# Fitting a minibinder to the helical face of a HEPN nuclease

The helical face of this HEPN family nuclease from Bacteroidales mixes aromatic and aliphatic side chains with polar groups. That posed a chemical problem for an 88-residue minibinder: covering oily surface with side chains of matching shape, while offering hydrogen bonds to the polar atoms it shielded from water. All structures and binding effects here were inferred by computation, not observed.

Target sequence: MGDFDYKEFIRRTKKALAQYESYIKEHPEEQSYSRTLFINACLGLLMVPHKEMIESLPKDSVKNWGIDEDNIKIEKNKSICKIATHLRNAVAHSRFEYNCREMSVPIEEIIFTDKFNKNCSNNFEATLDYKTFKDFVLNIADFALDH

Starting binder: SREEIIKQAKEYGFSEEDIKILLELYDKGKLSYQMILNFLRQAYQGPKLSGLSKEQIKKFLETIFGPFKIEDLKKVIDSSLEKYFENN

The binder met the target mainly through its third and fourth helices and nearby loops. Each variant was built on, and compared with, the best design so far, and edits always refer to binder residues.

## The binder's connecting loop and fourth helix

Carrying L49E/L52F, the binder was predicted to be stronger than the starting design, and both edits were kept. In the loop, Leu52 had rested against the target's Tyr20, whereas Phe52 also reached Tyr23, Ile24, Leu37 and Phe38. At the end of the third helix, Leu49 had packed on target Thr36, while Glu49 only grazed Ser34. A broad ring covering a hydrophobic patch was a plausible explanation, though the edits were not separated.

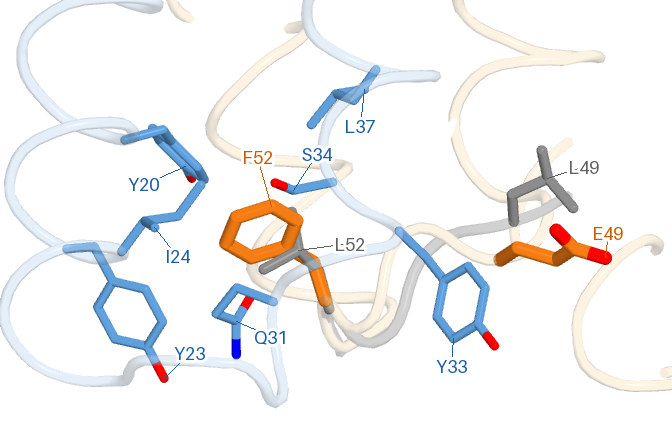
L52F and L49E near target Tyr20, Ile24, Ser34 and Leu37, with old side chains gray, new ones orange and target residues blue. Only one of the repeated predictions is pictured each time, with dashes for its possible hydrogen bonds; the discussion ignores those that don't recur across predictions.

The I64L variant's predicted affinity was far lower than that of the best design so far. Ile64, in the fourth helix, had fitted against the target's Phe9, Thr13 and Ala16, but leucine reached only Phe9. Farther away, binder Asn38 lost its contacts with target Asn40 and Gly44. Since these isomers differ only in where they branch, shape probably mattered more than hydrophobicity alone.

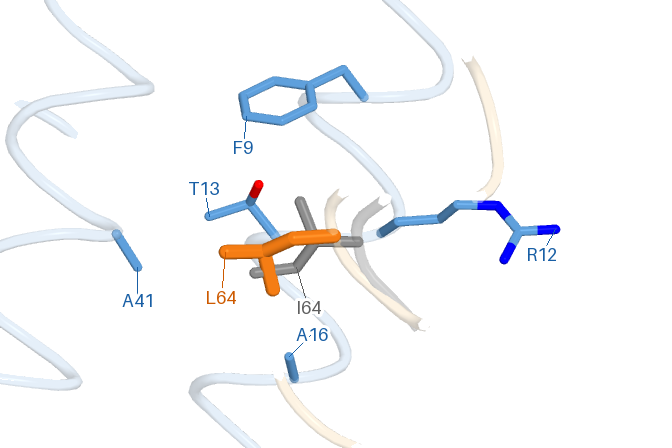
I64L beside target Phe9, Thr13 and Ala16.

The sequence containing E49S/G51S was computed to bind much more loosely, with no reliable placement on the target. Binder Glu49 and Gly51 had only brushed target Ser34 and Tyr33, respectively, so their contacts did not explain so large a loss.

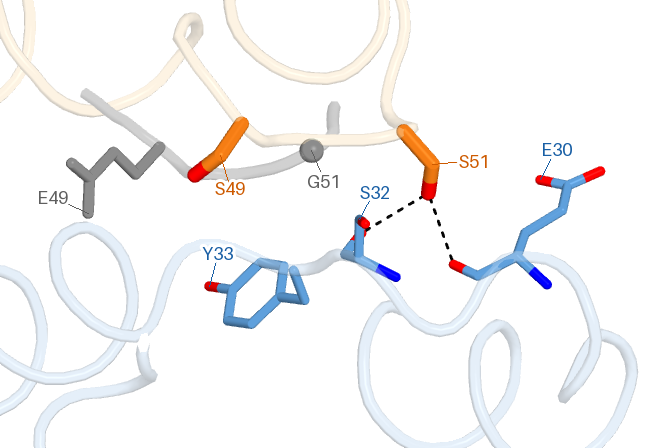
G51S and E49S near target Glu30, Ser32 and Tyr33.

With F60L, the model indicated a far weaker binder and could not settle on a complex. Phe60, in the fourth helix, had lain among the target's Ala16, Tyr20, Leu37, Phe38 and Ala41. Leucine is also hydrophobic, but presumably lacked the size and flat face to span that patch.

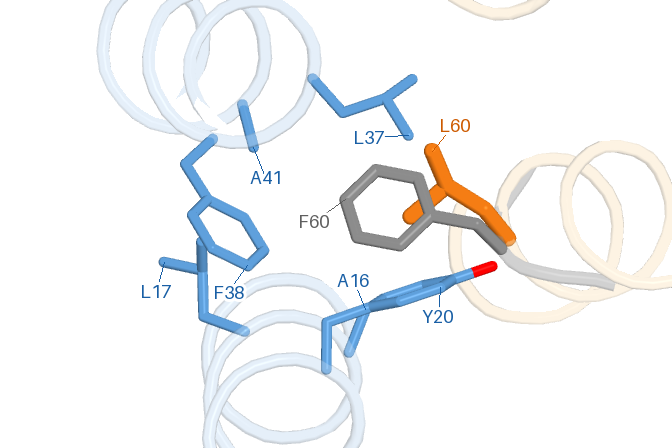
F60L among target Ala16, Tyr20, Leu37, Phe38 and Ala41.

## Binder positions 46 to 56 and the tail

For G46Q/Q56M, predicted affinity was about the same, and neither edit was retained. Gly46, in the third helix, had hardly met the target; glutamine packed on target Leu37 and hydrogen-bonded to its backbone. In the fourth helix, Met56 replaced Gln56's hydrogen bond to target Tyr23 with packing on Tyr20 and Tyr23. Binder Arg41 also changed partners, so gains and losses may have balanced.

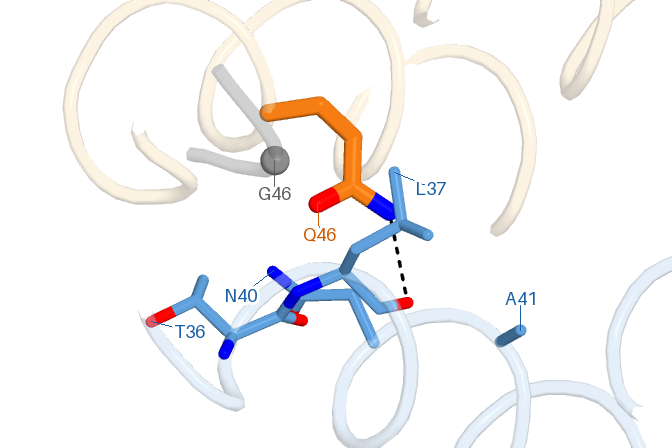
G46Q beside target Thr36, Leu37 and Asn40.

The sequence containing G51S/K69G bound more tightly in the model and became the best design so far. Where Gly51 had skimmed target Tyr33, serine hydrogen-bonded to the backbone of Gln31. Position 69, beyond the fourth helix, had no lasting target contact as lysine or glycine. Binder Gln45 and Glu49 gained hydrogen bonds to target Asn40 and Thr36, respectively. Because G51S had also appeared in a much weaker variant, its new bond alone could not be credited.

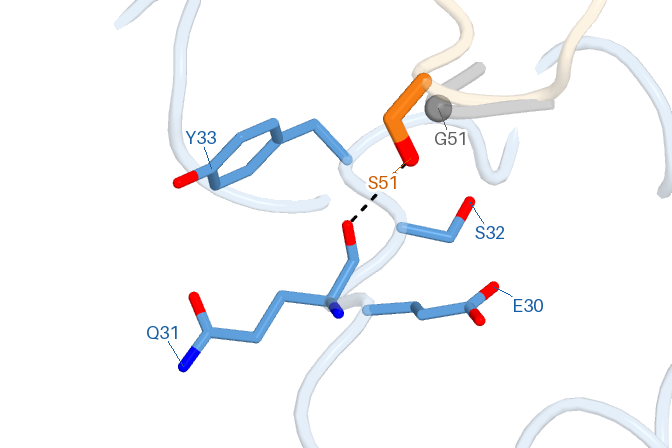
G51S near target Glu30, Gln31, Ser32 and Tyr33.

Carrying G46N/F52L, the binder was predicted to be little different and was set aside. Unlike glycine, Asn46 packed on target Leu37 and hydrogen-bonded to Asn40. Leu52 kept the ring's contacts with target Tyr20 and Leu37 but gave up Ile24 and Phe38. A polar gain may have offset the smaller hydrophobic footprint.

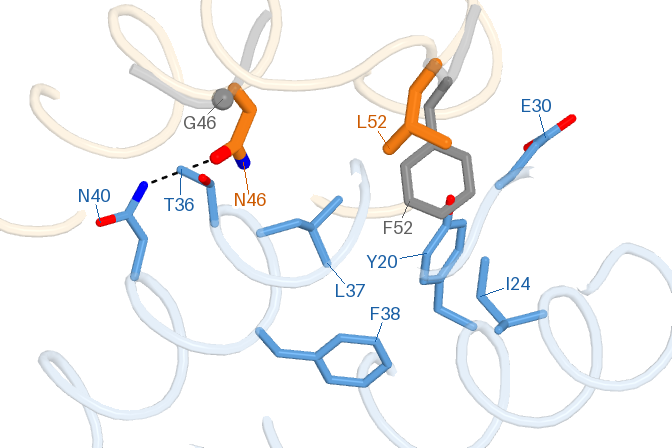
F52L and G46N with target Tyr20, Ile24, Leu37, Phe38 and Asn40.

The S51N/Q56F variant's computed affinity was essentially unchanged, and it was not pursued. Asn51 lost serine's hydrogen bond to the backbone of target Gln31. Phe56 packed on target Tyr20 and Tyr23 in place of glutamine's hydrogen bonds to them. Together with the methionine variant, this suggested that position 56 could accept polar or nonpolar contact with these tyrosines.

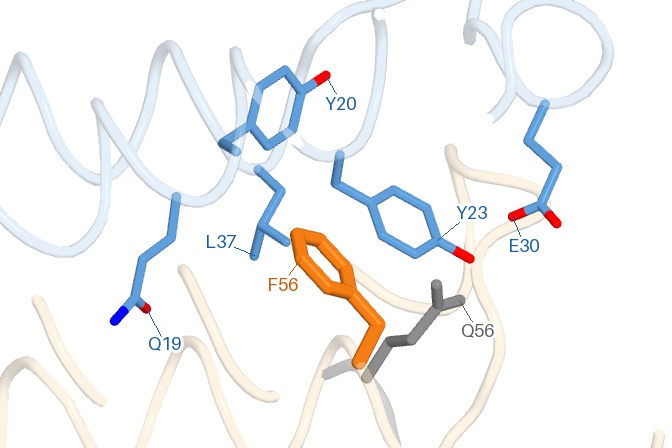
Q56F beside target Gln19, Tyr20 and Tyr23.

## The faces of the binder's third and fourth helices

The sequence containing R41E/S50A was predicted to bind far more loosely, and its position on the target became uncertain. Arg41, in the third helix, had packed on target Asn40, while loop residue Ser50 had scarcely reached Ser34. Glutamate shortens the side chain and reverses its charge, making R41E the likelier cause, although it was not tested alone.

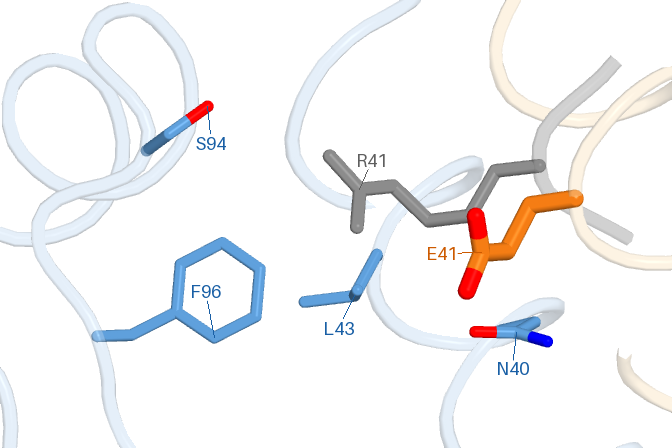
R41E near target Asn40, Leu43, Ser94 and Phe96.

With F52P/F60I, the binder was modelled as much weaker and found no dependable binding position. Both rings had packed on the target's Tyr20, Leu37 and Phe38, with Phe52 extending to Ile24 and Phe60 to Ala16, Leu17 and Ala41. Smaller residues probably left this patch poorly covered, and proline may also have distorted the loop.

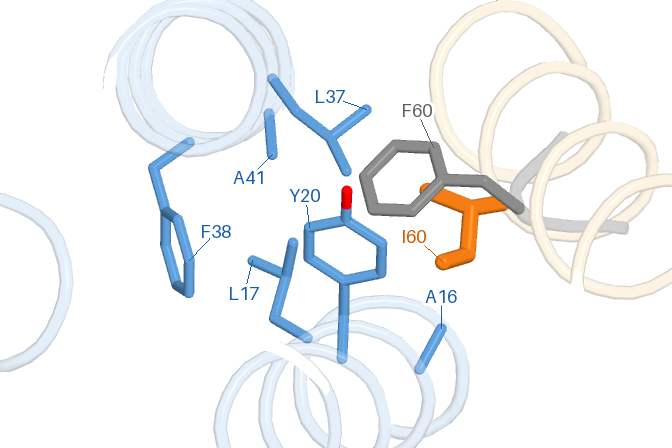
F60I among target Ala16, Leu17, Tyr20, Leu37, Phe38 and Ala41.

For I64H, predicted affinity was lower. Histidine retained isoleucine's packing on target Phe9 and Thr13, added Arg12 and Ala41, and hydrogen-bonded to Thr13, but lost Ala16. Added contacts therefore did not guarantee improvement. Like leucine, histidine missed Ala16, suggesting that isoleucine's shape suited the site, and partly burying a polar ring may have carried its own cost.

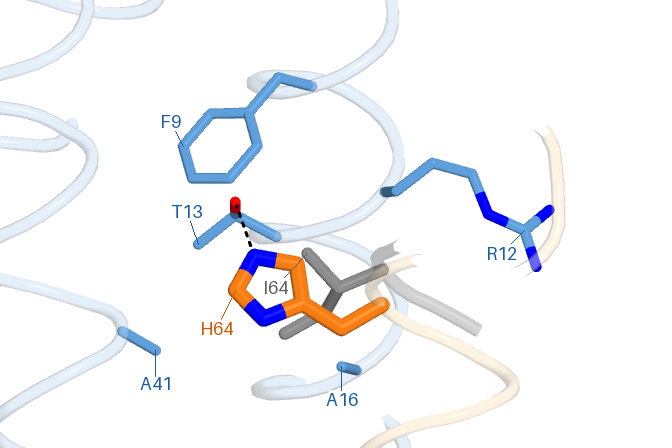
I64H beside target Phe9, Arg12, Thr13, Ala16 and Ala41.

The sequence containing S32D/Q45K was computed to bind much less tightly. In the loop before the third helix, Asp32 rested on target Phe4 just as serine had. Within that helix, Lys45 lost Gln45's hydrogen bond to target Asn40 and made only glancing contact. Either the missing bond or a charge placed against an aromatic ring could have contributed.

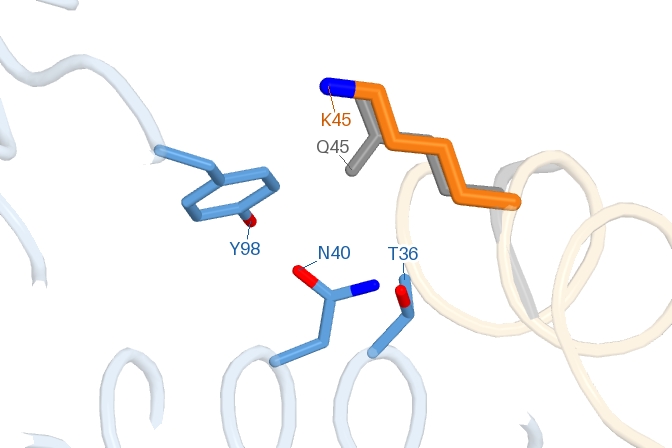
Q45K near target Thr36, Asn40 and Tyr98.

Carrying N38K/F68H, the binder was expected to be far weaker, and no convincing complex emerged. Asn38, in the third helix, had hydrogen-bonded to the backbone of target Asn40 and sat against Gly44. Phe68, in the loop after the fourth helix, had covered target Glu8 and Phe9. A long, charged lysine may not have fitted so close to the target's backbone, while histidine offered a less hydrophobic ring.

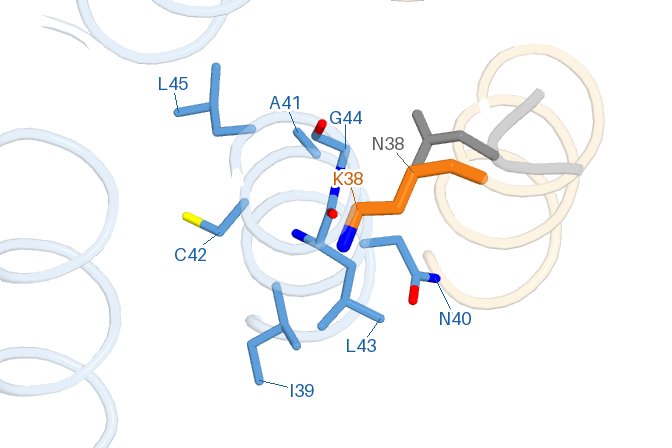
N38K laid onto the earlier design's pose, near target Asn40, Ala41 and Gly44.

The G29L/Q42L variant's predicted affinity was much lower, again without a trustworthy placement. Gly29, in a loop, had only skirted target Asp3 and Phe4, whereas Gln42, in the third helix, had packed on Asn40 and Ala41. Leucine could have strained the loop or removed a useful amide, but the pair did not distinguish these explanations.

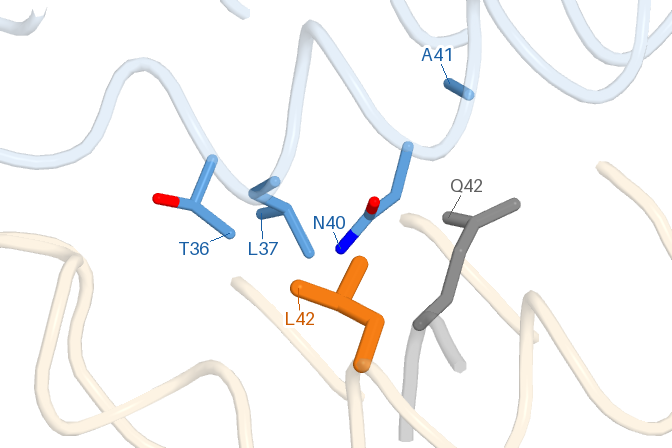
Q42L laid onto the earlier design's pose, beside target Leu37, Asn40 and Ala41.

## Around the binder's third helix and the end of the fourth

The sequence containing A43L/S51G was predicted to bind more tightly and became the best design so far. Position 43, in the third helix, made no persistent target contact before or after. Restoring Gly51 removed the hydrogen bond to target Gln31, while neighbouring binder Ser50 gained a backbone-to-backbone bond with target Ser34. Leucine may have improved the binder's internal packing, or glycine may have let the loop settle; the contacts left this open.

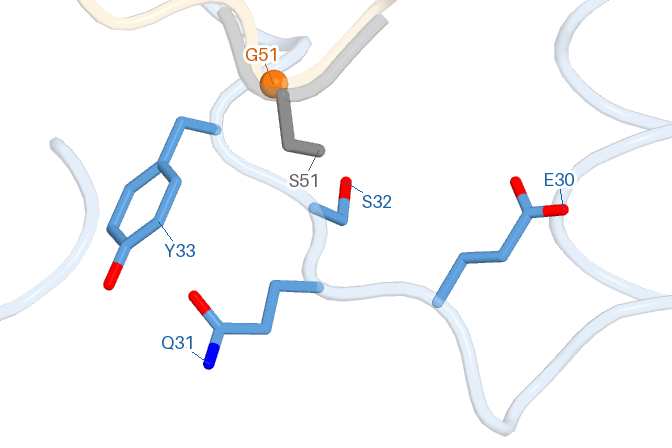
S51G near target Glu30, Gln31, Ser32 and Tyr33.

With G46A/F65M, predicted binding strength stayed about level, and the edits were dropped. Ala46, like glycine, only brushed target Leu37. In the fourth helix, Met65 packed on target Phe9 as phenylalanine had, suggesting that a flexible hydrophobic side chain could stand in for the ring.

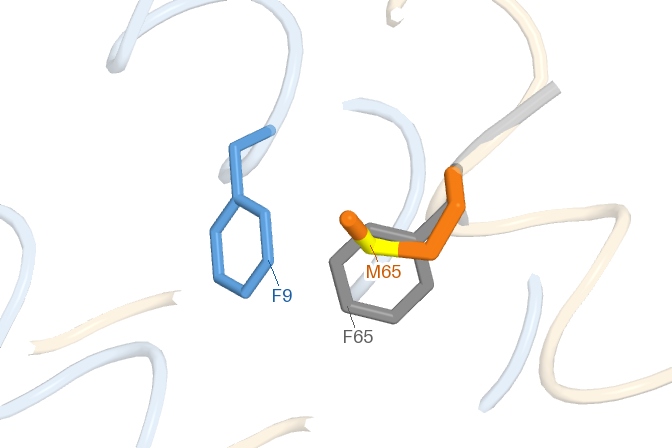
F65M beside target Phe9.

For S32L/M35Y, computed affinity was far lower. Leu32 kept serine's contact with target Phe4. Met35, in the third helix, had nestled against target Phe4, Phe9 and Val48; tyrosine kept Phe9 but otherwise met Leu43, Gly44 and Met47. The binder shifted, and its Gln34 lost target Met47 and Val48, while its Asn38 lost the bond to Asn40. The rigid ring may have forced this move, though the edits were only tested together.

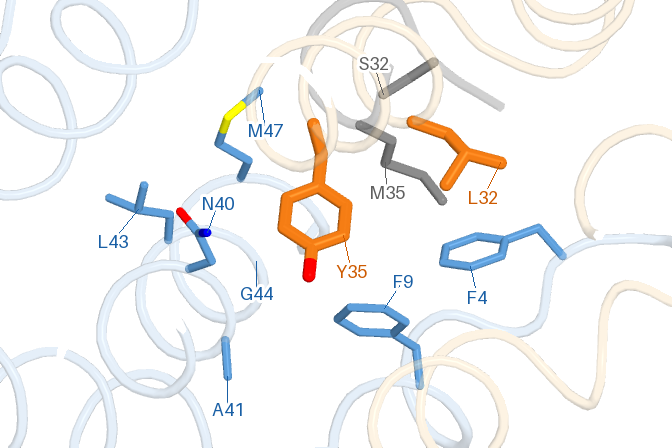
M35Y and S32L near target Phe4, Phe9, Gly44 and Met47, with the old binder laid onto the new pose.

The sequence containing G46N alone bound more tightly in the model, and the edit was kept. Glycine had barely reached target Leu37 and Asn40, whereas asparagine packed on the first and hydrogen-bonded to the second. Glutamine and alanine, each tested with another edit, had not made that bond, so the short amide seemed well matched to the gap. The earlier tie for G46N/F52L may have concealed this benefit behind the loss of a ring, although the background sequence also differed.

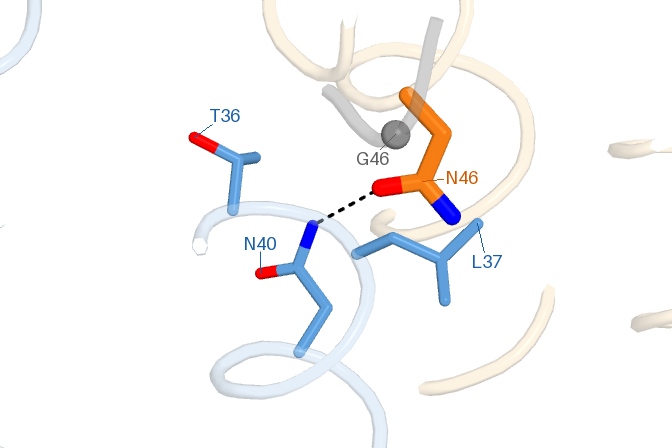
G46N beside target Thr36, Leu37 and Asn40.

Carrying R41T/I64W, the binder was predicted to be far weaker, with no credible bound arrangement. Arg41 had hydrogen-bonded to target Asn40 and stretched across Leu43 and Phe96, a reach that threonine lacks. Tryptophan was probably too bulky for Ile64's place against target Phe9, Thr13 and Ala16. Either edit could have accounted for the loss.

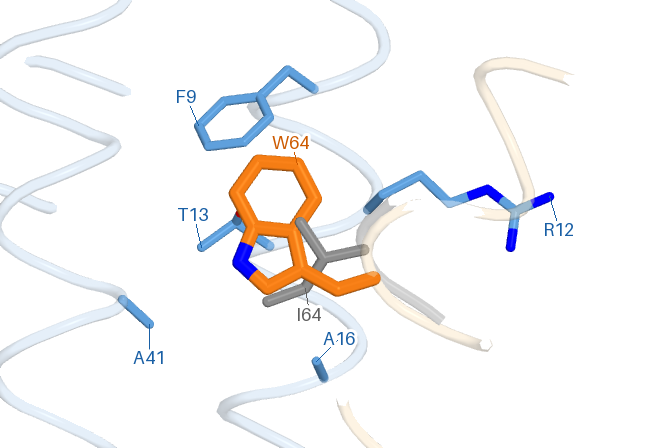
I64W laid onto the earlier design's pose, among target Phe9, Thr13 and Ala16.

## The whole interface

The best design overall carried A43L/G46N/L49E/L52F/K69G. It was predicted to bind far better than the starting design, with a confidently modelled interface.

Final binder: SREEIIKQAKEYGFSEEDIKILLELYDKGKLSYQMILNFLRQLYQNPKESGFSKEQIKKFLETIFGPFGIEDLKKVIDSSLEKYFENN

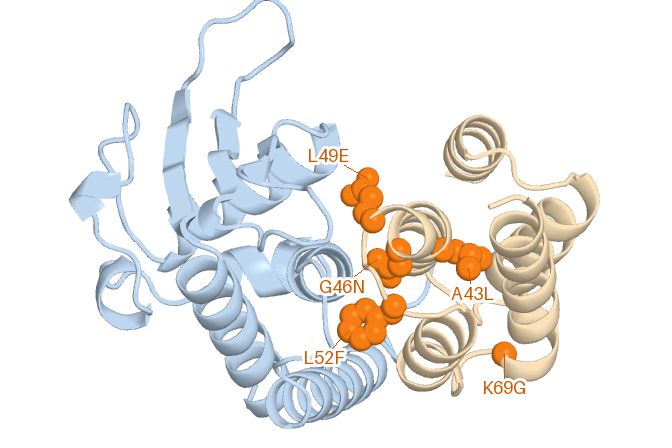
The final complex, with the target pale blue, the binder pale orange and side chains that differ from the start shown as orange spheres.

The predictions favored aromatic rings at binder positions 52 and 60, together covering the target's Tyr20, Leu37 and their neighbours. At position 64 they favored isoleucine, fitted against target Phe9, Thr13 and Ala16. Binder Met35, Phe65 and Phe68 supplied further hydrophobic contact with target Phe9.

Around target Asn40, the favored side chains were polar: binder Asn38 bonded to its backbone, Gln42 packed against it, and the long Arg41 and the amides Gln45 and Asn46 formed hydrogen bonds with it. Nearby, binder Glu49 made a salt bridge with target Arg101 in the final model. Positions 56 and 65 appeared more tolerant, and position 51 depended on context.

The predictions argued against shrinking Phe60 or reshaping Ile64. Less decisively, because those edits came in pairs, they also discouraged shortening Arg41, placing tyrosine at position 35, or replacing the amides facing target Asn40 with lysine or leucine.